Single changes to a minibinder against lysophospholipase L1

The binder covered one helix near the C-terminus of lysophospholipase L1 from Cognatishimia, along with the adjoining loop and strand. This surface mixed charged side chains with small or nonpolar ones. The binder was a helical protein of 65 residues, and its first two helices faced the target. All structures were computed, and every statement about binding came from a prediction for the modelled interface, not from a measurement.

Target sequence: MTEKRVLCFGDSNTWGSIPATGKRHPRGVRWVSRLGQVLGEEWDVVSEGLSGRTATGLDPVMRLNSAYDDLSVALRSHKPIDHVVLMLGTNDFKRRFGLSEFDIAAGLAHLIDLVLKSDEVVGDDASRLILVAPLSIRLDGALDPDQRDRRRLEFSDAVGISERLPSRLALLAEEKGCAFLDPNATLQASEVDAIHWDAETHIAFAELVASQLKN

Starting binder: MSEYIRQLLIEIAKAARRLKKSKKNKKVRKNTLKALIVQALKQAKKEGVLKEVKKSVKEILKILR

Here is the predicted structure of the unmutated complex.
């Protein structure tokens, strides 16, 4: 019996950033690693999170490769792939990009198309691609003092966009025939740094993804 | 209720009509409809209009009858 391979493609919340620290949650806590433990040995869960990754294009401040190019490499490197979990958008909310929820969904549409056209990726079943809405930006909490001013400026116009993005992505997933998961129904980003997830959230999210994959 | 919620209710009605007409991909269309409803109710709770929006959603879902 062949194991099932899941590619988890995302940003710092897929990489597993601990809020306000620049450090990574340990294995068994960060959700991709935890997912492998929840699913068991018949699943091969591959982590492709990169801090700062956007869905829509180059970031002149971070100077990362485009998500499209990175995803193209990851799909070819890890094929055959039975499922893809695609979660991006958090970094696209940054004020410097001036993007609407419609623009972010358009960028994700290109990434979805890349997955669905790729040989030996999800087969002929688009529902094996799970589009995941990022958790909304949290500026309403007591932010860590060392990051407070930067986060408020960096995400100054983002809360509304981040709250409206999940409905755009639900519609996009339907259009593309892929699955949709919105963790905002039950989970929140940490109030410590506006965007990153605490340990409890990572663990709970792994359970949501496992449930979606076995559905 | 806010303009955003009104737009979500419009999208819910459209999604319900797509589900009713669908012979293929019913699971995906049902999931989309559910996701839009959840978003509308979450926002309605934040704005203090939950009862009103619940009533509107129930009326819209009569499309599926």
């Amino acid at each position: 019996m062949t194991e099932k391979r899941v590619l988890c493609f995302g940003d710092s919340n897929t990489w597993g950033s601990i809020p306000a620290t620049g450090k990574r949650h340990p294995r068994g806590v960060r959700w991709v690693s935890r997912l492998g433990q929840v699913l068991g040995e018949e699943w091969d869960v591959v982590s492709e999170g990169l801090s700062g990754r956007t869905a829509t294009g180059l970031d002149p401040v971070m100077r990362l490769n485009s998500a499209y190019d990175d995803l193209s490499v990851a799909l070819r490197s890890h094929k055959p792939i039975d499922h893809v979990v695609l979660m991006l958008g958090t970094n696209d909310f940054k004020r410097r990009f001036g993007l609407s929820e419609f623009d972010i969904a358009a960028g994700l549409a290109h990434l979805i198309d890349l997955v669905l056209k790729s040989d030996e990726v999800v087969g002929d079943d688009a529902s094996r691609l799970i589009l995941v809405a990022p958790l909304s930006i949290r500026l309403d909490g007591a932010l860590d003092p060392d990051q407070r001013d930067r986060r408020r400026l960096e995400f100054s116009d983002a809360v509304g966009i981040s709250e409206r993005l999940p409905s755009r992505l639900a519609l996009l997933a339907e259009e593309k025939g892929c699955a949709f998961l919105d963790p905002n129904a039950t989970l929140q980003a940490s109030e410590v740094d506006a965007i990153h997830w605490d340990a409890e959230t990572h663990i709970a999210f792994a359970e949501l993804v496992a449930s979606q994959l076995k559905n | 209720m806010s303009e955003y919620i009104r737009q979500l209710l419009i999208e819910i009605a459209k999604a319900a009509r797509r589900l009713k007409k669908s012979k293929k991909n019913k699971k995906v269309r049902k999931n989309t409809l559910k996701a839009l409803i959840v978003q509308a109710l979450k926002q309605a709770k934040k704005e203090g209009v939950l009862k009103e929006v619940k009533k509107s959603v129930k009326e819209i879902l009569k499309i599926l009858r």

Each mutant carried one change and was compared with the incumbent, the best design up to that point.

The first mutant was Lys27→Val, in the binder's second helix, where the lysine only grazed the target's Asn215. It was predicted to bind far more weakly. Valine made no lasting contact, but so marginal a loss hardly explained the result. Removing a positive charge, or putting a β-branched residue in a helix, may have mattered more.

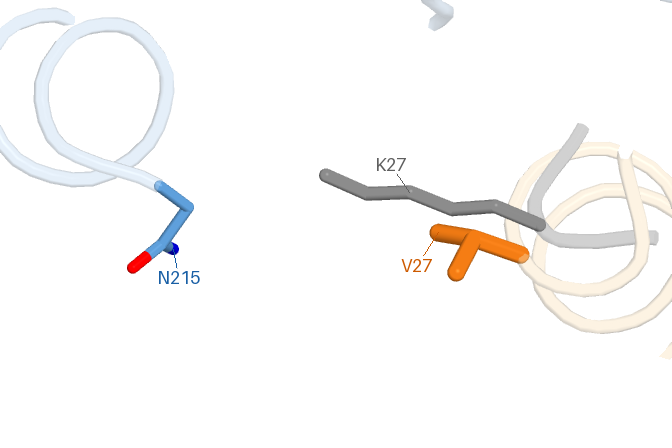
Lys27→Val near target Asn215, with the old side chain in gray, the new one in orange and target residues in blue. Only one of the repeated predictions is pictured each time, with dashes for its possible hydrogen bonds; the text counts only contacts that most of the models share.

Val28→Tyr changed the next binder residue, which rested against Glu174 and Gly177 where the target helix gave way to a loop. The calculation strongly disfavored it. No reliable binding arrangement emerged, possibly because the aromatic ring was too large for a space that had suited valine.

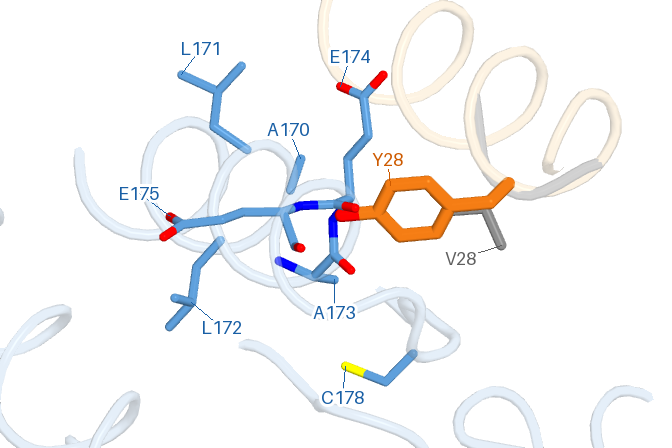
Val28→Tyr laid onto the earlier design's pose, beside target residues Ala170 to Glu175 and Cys178.

In the binder's first helix, Glu11→Asp shortened an acidic side chain that lay against the target's Leu171. This mutant ranked better and became the incumbent. Aspartate kept the leucine contact and added a salt bridge to target Arg168, suggesting that the shorter side chain held its charge in a better place for pairing.

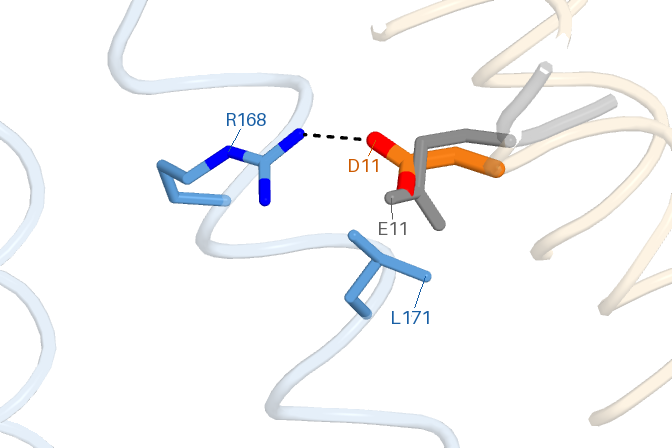
Glu11→Asp with target Arg168 and Leu171.

Tyr4→Phe removed the hydroxyl from a first-helix residue that leaned on the target's Arg164 and hydrogen-bonded to its Ser167. Tighter binding was predicted, and the change was carried forward with Asp11. The phenyl ring lay against both Glu163 and Arg164. Meanwhile, binder Gln39 traded its hydrogen bond to the Glu163 backbone for bonds to the backbones of Pro166 and Ser167, and came to rest on Pro166. Losing the hydroxyl may have let the binder settle more snugly.

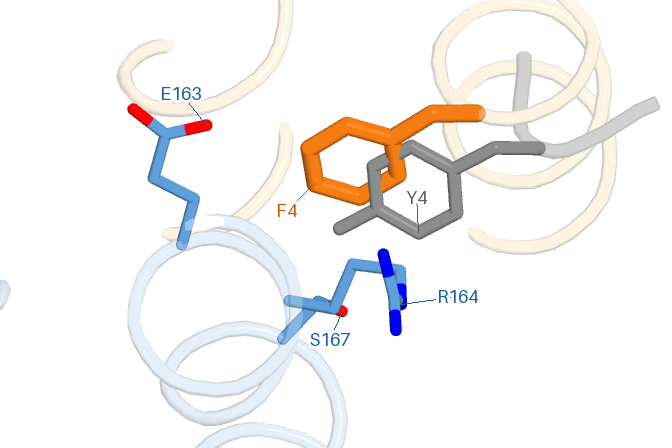
Tyr4→Phe with target Glu163, Arg164 and Ser167.

Gln39→Val replaced that second-helix glutamine, which now touched target Pro166 and Ser167 and hydrogen-bonded to their backbones and to Asp182. The mutant was expected to be a weaker binder and was set aside. Valine only brushed these residues and Glu163. Binder Asn31 also lost its hydrogen bond to the Phe180 backbone, and binder Thr32 lost its hold on Ala170. Valine was probably too short to fill the site.

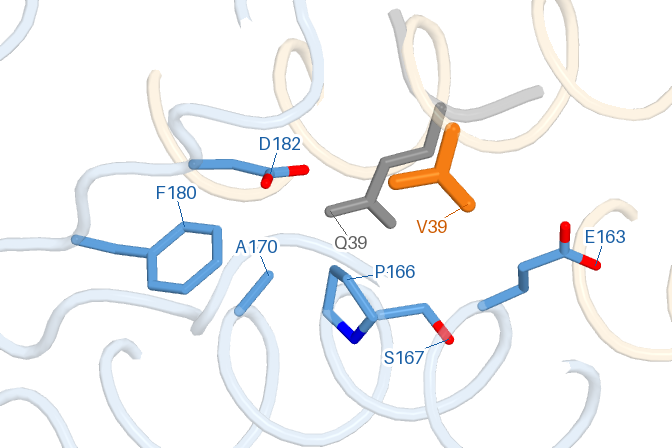
Gln39→Val with target Glu163, Pro166, Ser167, Ala170, Phe180 and Asp182.

Arg29→Lys exchanged one basic residue for another in the binder's second helix, where the arginine lay along target Glu174 and formed a salt bridge with it. The ranking was essentially unchanged, so the incumbent stayed. Lysine still touched Glu174 but lacked the bridge, which suggested that this particular ion pair was dispensable, at least with a positive charge retained.

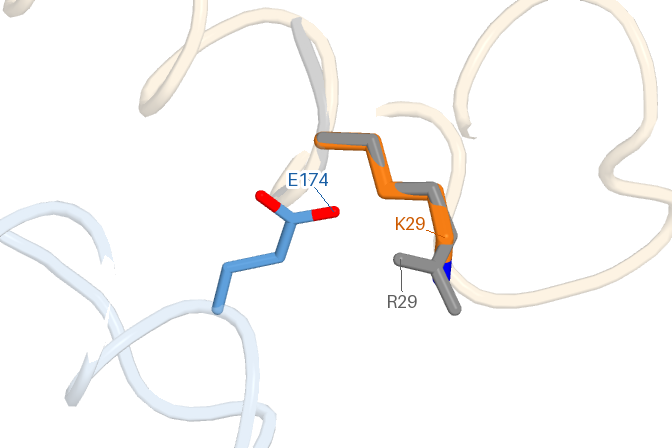
Arg29→Lys with target Glu174.

Leu36→His altered a residue in the middle of the binder's second helix that sat against the target's Ser167. Predicted binding was much weaker. The mutant could not be placed on the target with confidence. A flat, polar imidazole was probably a poor substitute for an aliphatic side chain so central to the interface.

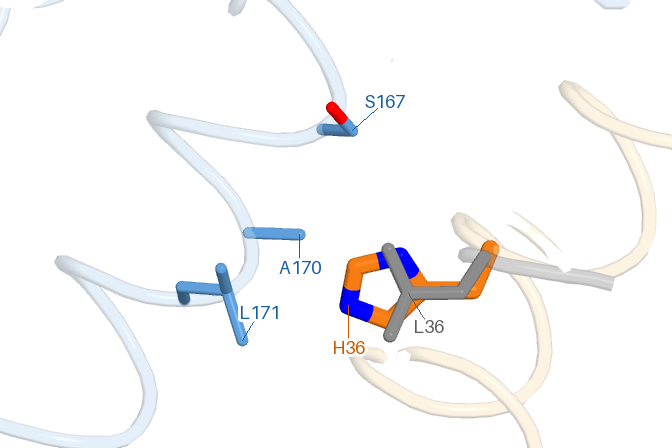
Leu36→His with target Ser167, Ala170 and Leu171.

Lys27→Arg revisited a binder lysine that, in the current incumbent, hydrogen-bonded to target Asn215, including its backbone. The calculation neither favored nor disfavored the change, and it was not kept. Arginine had no persistent contact with the target, so the Asn215 bonds appeared unnecessary. Together with the valine result, this pointed to a preference for a long, basic or helix-compatible residue here.

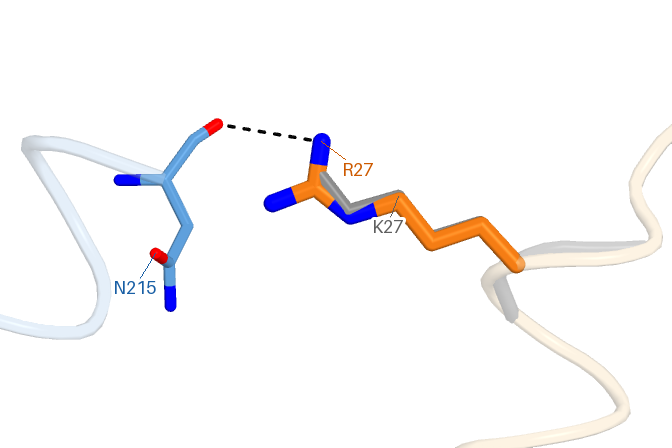
Lys27→Arg near target Asn215.

With Leu36→Asn, the binder leucine against target Ser167 gave way to an amide of similar shape. This mutant ranked far worse. As with histidine, the position of the binder became uncertain. Since both a ring and a compact amide fared badly, the likely common cause was the loss of nonpolar packing.

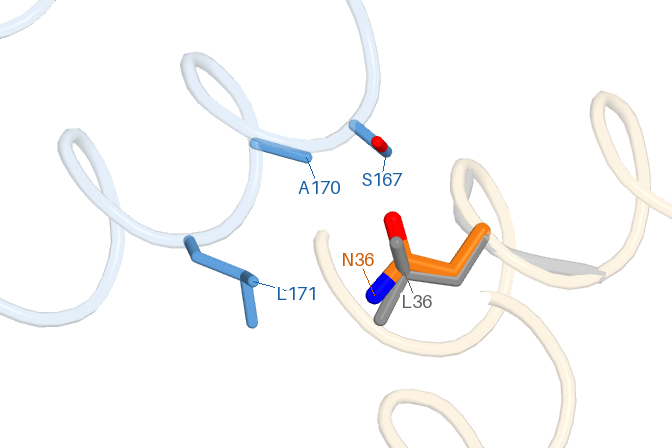
Leu36→Asn laid onto the earlier design's pose, with target Ser167, Ala170 and Leu171.

Leu8→Glu introduced an acid into the binder's first helix, at a leucine that made only glancing contact with target Ser167. A much weaker binder was expected from this change. Glutamate hydrogen-bonded to Ser167, but binder Phe4 lost contact with Glu163, Val28 with Gly177, and Asn31 with the Phe180 backbone. The new bond probably could not repay the cost of placing a charge in a sheltered spot and shifting the interface.

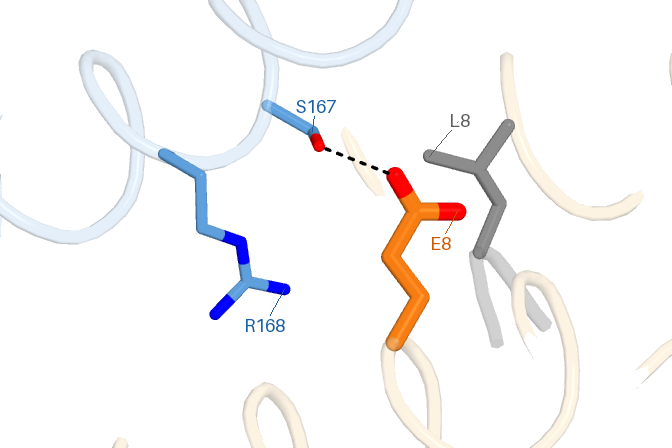
Leu8→Glu with target Ser167 and Arg168.

The neighboring binder residue was changed in Gln7→Pro, removing a glutamine that just reached the target's Arg168. This was heavily disfavored by the calculation. Proline held no contact with the target, and binder Gln39 lost its hydrogen bond to Asp182. Because proline lacks a backbone amide hydrogen, it may have distorted the helix carrying Phe4 and Asp11.

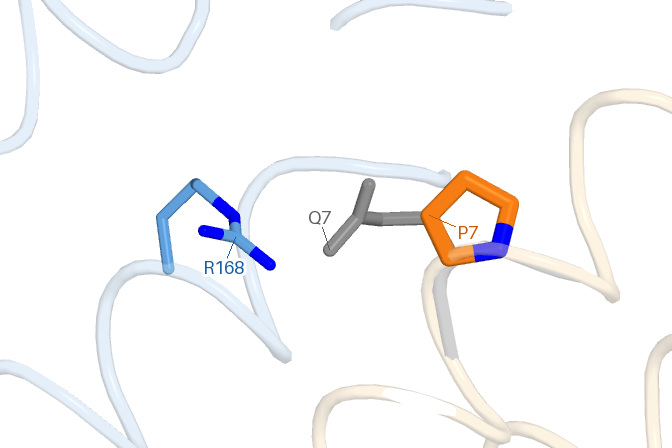
Gln7→Pro near target Arg168.

Gln39→Ile returned to the binder glutamine that lay against target Pro166 and Ser167 and hydrogen-bonded to their backbones and to Asp182. The mutant was predicted to bind more tightly and became the incumbent, retaining Phe4 and Asp11. Isoleucine gave up the hydrogen bonds but stayed in close contact with Pro166 and Ser167. One carbon larger than valine, it apparently reached a surface that valine could only skim, so a well-fitting nonpolar group could outweigh the polar contacts.

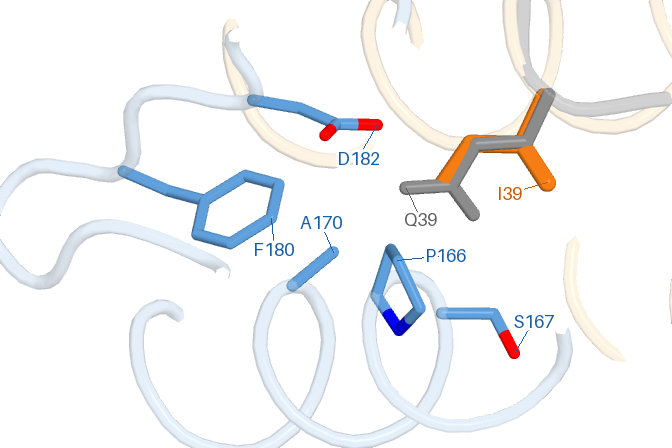
Gln39→Ile with target Pro166, Ser167, Ala170, Phe180 and Asp182.

Lys14→Gly removed a side chain from the binder's first helix that had no regular contact with the target. Predicted binding stayed about the same, and the incumbent was retained. Glycine made no contact either, although binder Lys27 gained a hydrogen bond to the Asn215 backbone. Any cost of glycine to the helix did not show in the outcome.

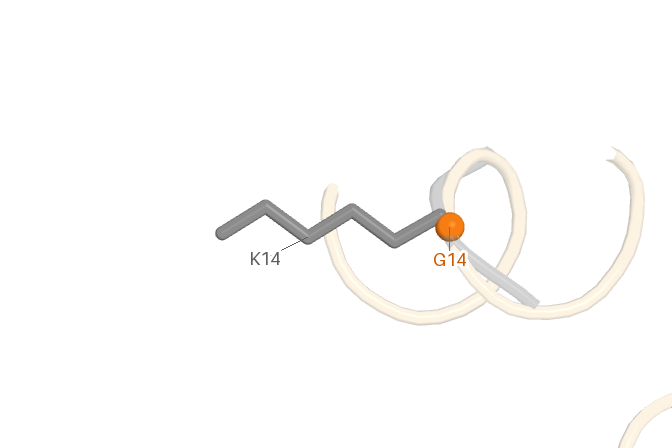
Lys14→Gly, with no target residue close enough to be drawn.

In the binder's third helix, Ser56→Ile replaced a small polar residue that did not engage the target. The mutant ranked level with the incumbent and was not adopted. Isoleucine also stayed clear of the target, so its added nonpolar surface presumably had nothing to offer the interface.

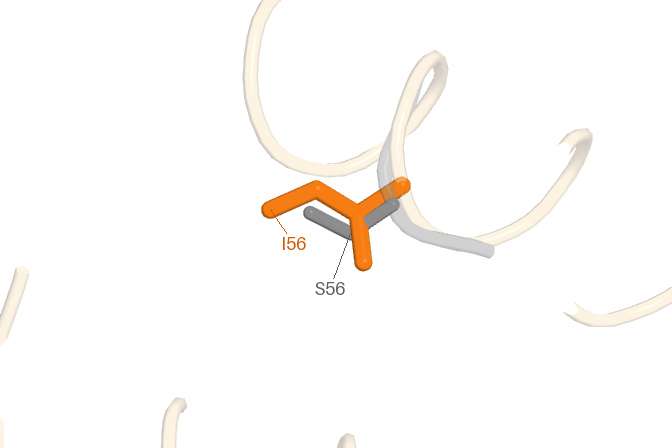
Ser56→Ile, with no target residue near enough to appear.

Lys46→His changed a residue late in the binder's second helix that formed a salt bridge with target Glu163. The prediction was for far weaker binding. Histidine did not hold contact with the target, and the binder shifted. Its Phe4 left Glu163 and its Val28 moved from Gly177 to Ser127, while its Leu8 met Ser167 and its Asn25 met Gly177. Shorter and mostly uncharged, histidine probably could not anchor this end of the interface.

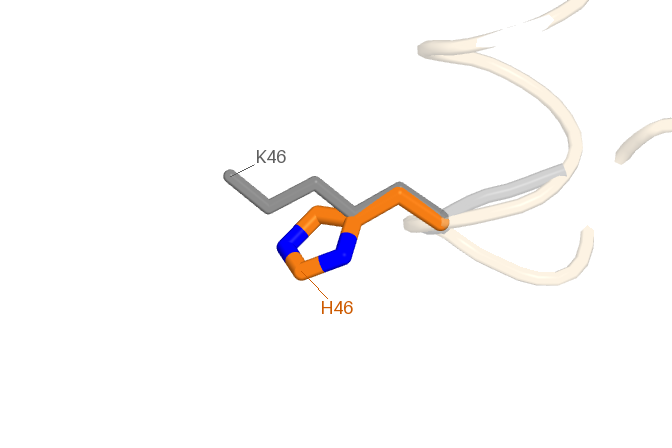
Lys46→His with the old binder laid onto the new pose, and no target residue close enough to be drawn.

Lys51→Glu reversed a charge in the binder's third helix, at a residue with no sustained target contact. The calculation rated the two designs about equally, leaving the incumbent in place. Glutamate found no partner on the target either, consistent with this position lying outside the interface.

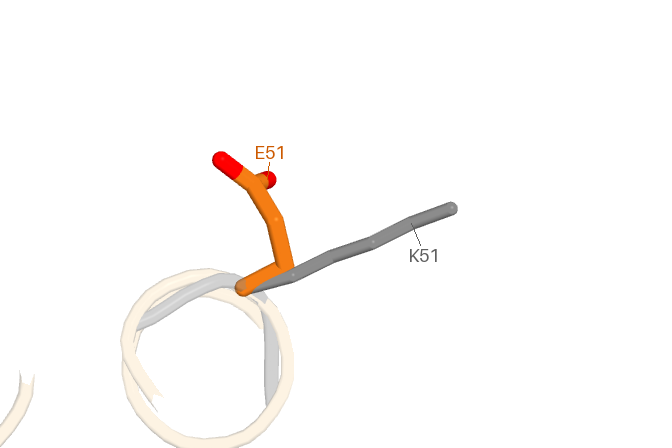
Lys51→Glu, with no target residue within drawing range.

Arg17→Lys swapped basic residues in the binder's first helix, where the arginine had no stable partner on the target. No real difference in binding was predicted, and the change was not kept. Lysine likewise stayed free of the target. The hydrogen bond from binder Lys27 to the Asn215 backbone appeared again, once more without evident benefit.

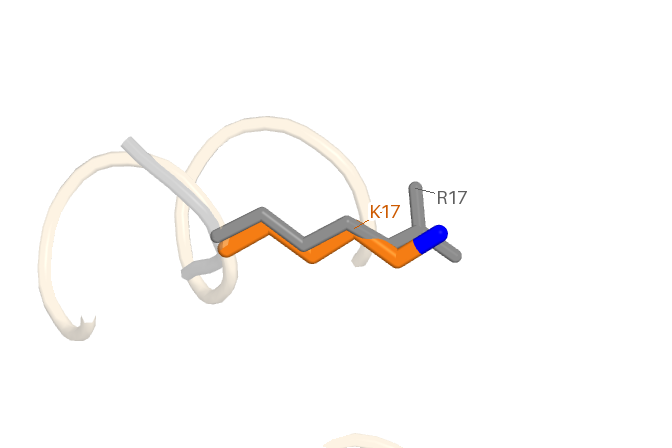
Arg17→Lys, with no target residue close enough to be shown.

The best design overall was therefore Tyr4→Phe/Glu11→Asp/Gln39→Ile. It ranked far better than the starting binder, and its interface was modelled with confidence.

Final binder: MSEFIRQLLIDIAKAARRLKKSKKNKKVRKNTLKALIVIALKQAKKEGVLKEVKKSVKEILKILR

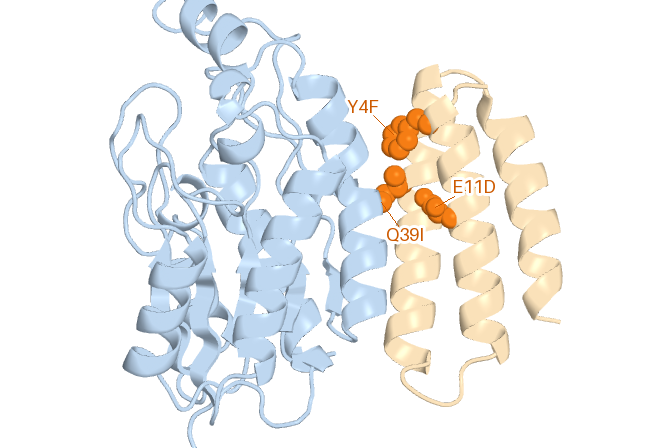
The whole final complex, with the target in pale blue, the binder in pale orange and the side chains that differ from the start as orange spheres.

The predictions favored a binder that laid well-sized nonpolar side chains along the target helix. These were Phe4 against target Glu163 and Arg164, Ile39 against Pro166 and Ser167, Leu36 against Ser167, Ala170 and Leu171, and the compact Val28 against Glu174 and Gly177. Around this core, they favored a short acid at binder position 11 to pair with target Arg168, and lysine at position 46 to pair with Glu163.

Binder Arg18 and Arg29 formed salt bridges with target Glu174, though lysine served about as well at position 29. The final model also had binder Thr32 against Glu174, Ala35 against Phe180, and Asn31 and Lys42 hydrogen-bonded to the backbones of Phe180 and Asn184, respectively. These four positions and Arg18 were never varied, so their importance remained untested.

The calculation disfavored polar residues at binder position 36, an acid at 8, proline at 7, a bulky ring at 28, histidine at 46, and valine at 39 or at 27, where lysine and arginine were both acceptable. Positions 14, 17, 51 and 56 tolerated the changes tried but gained nothing from them. Overall, the predictions favored close fit and well-placed charges over additional hydrogen bonds.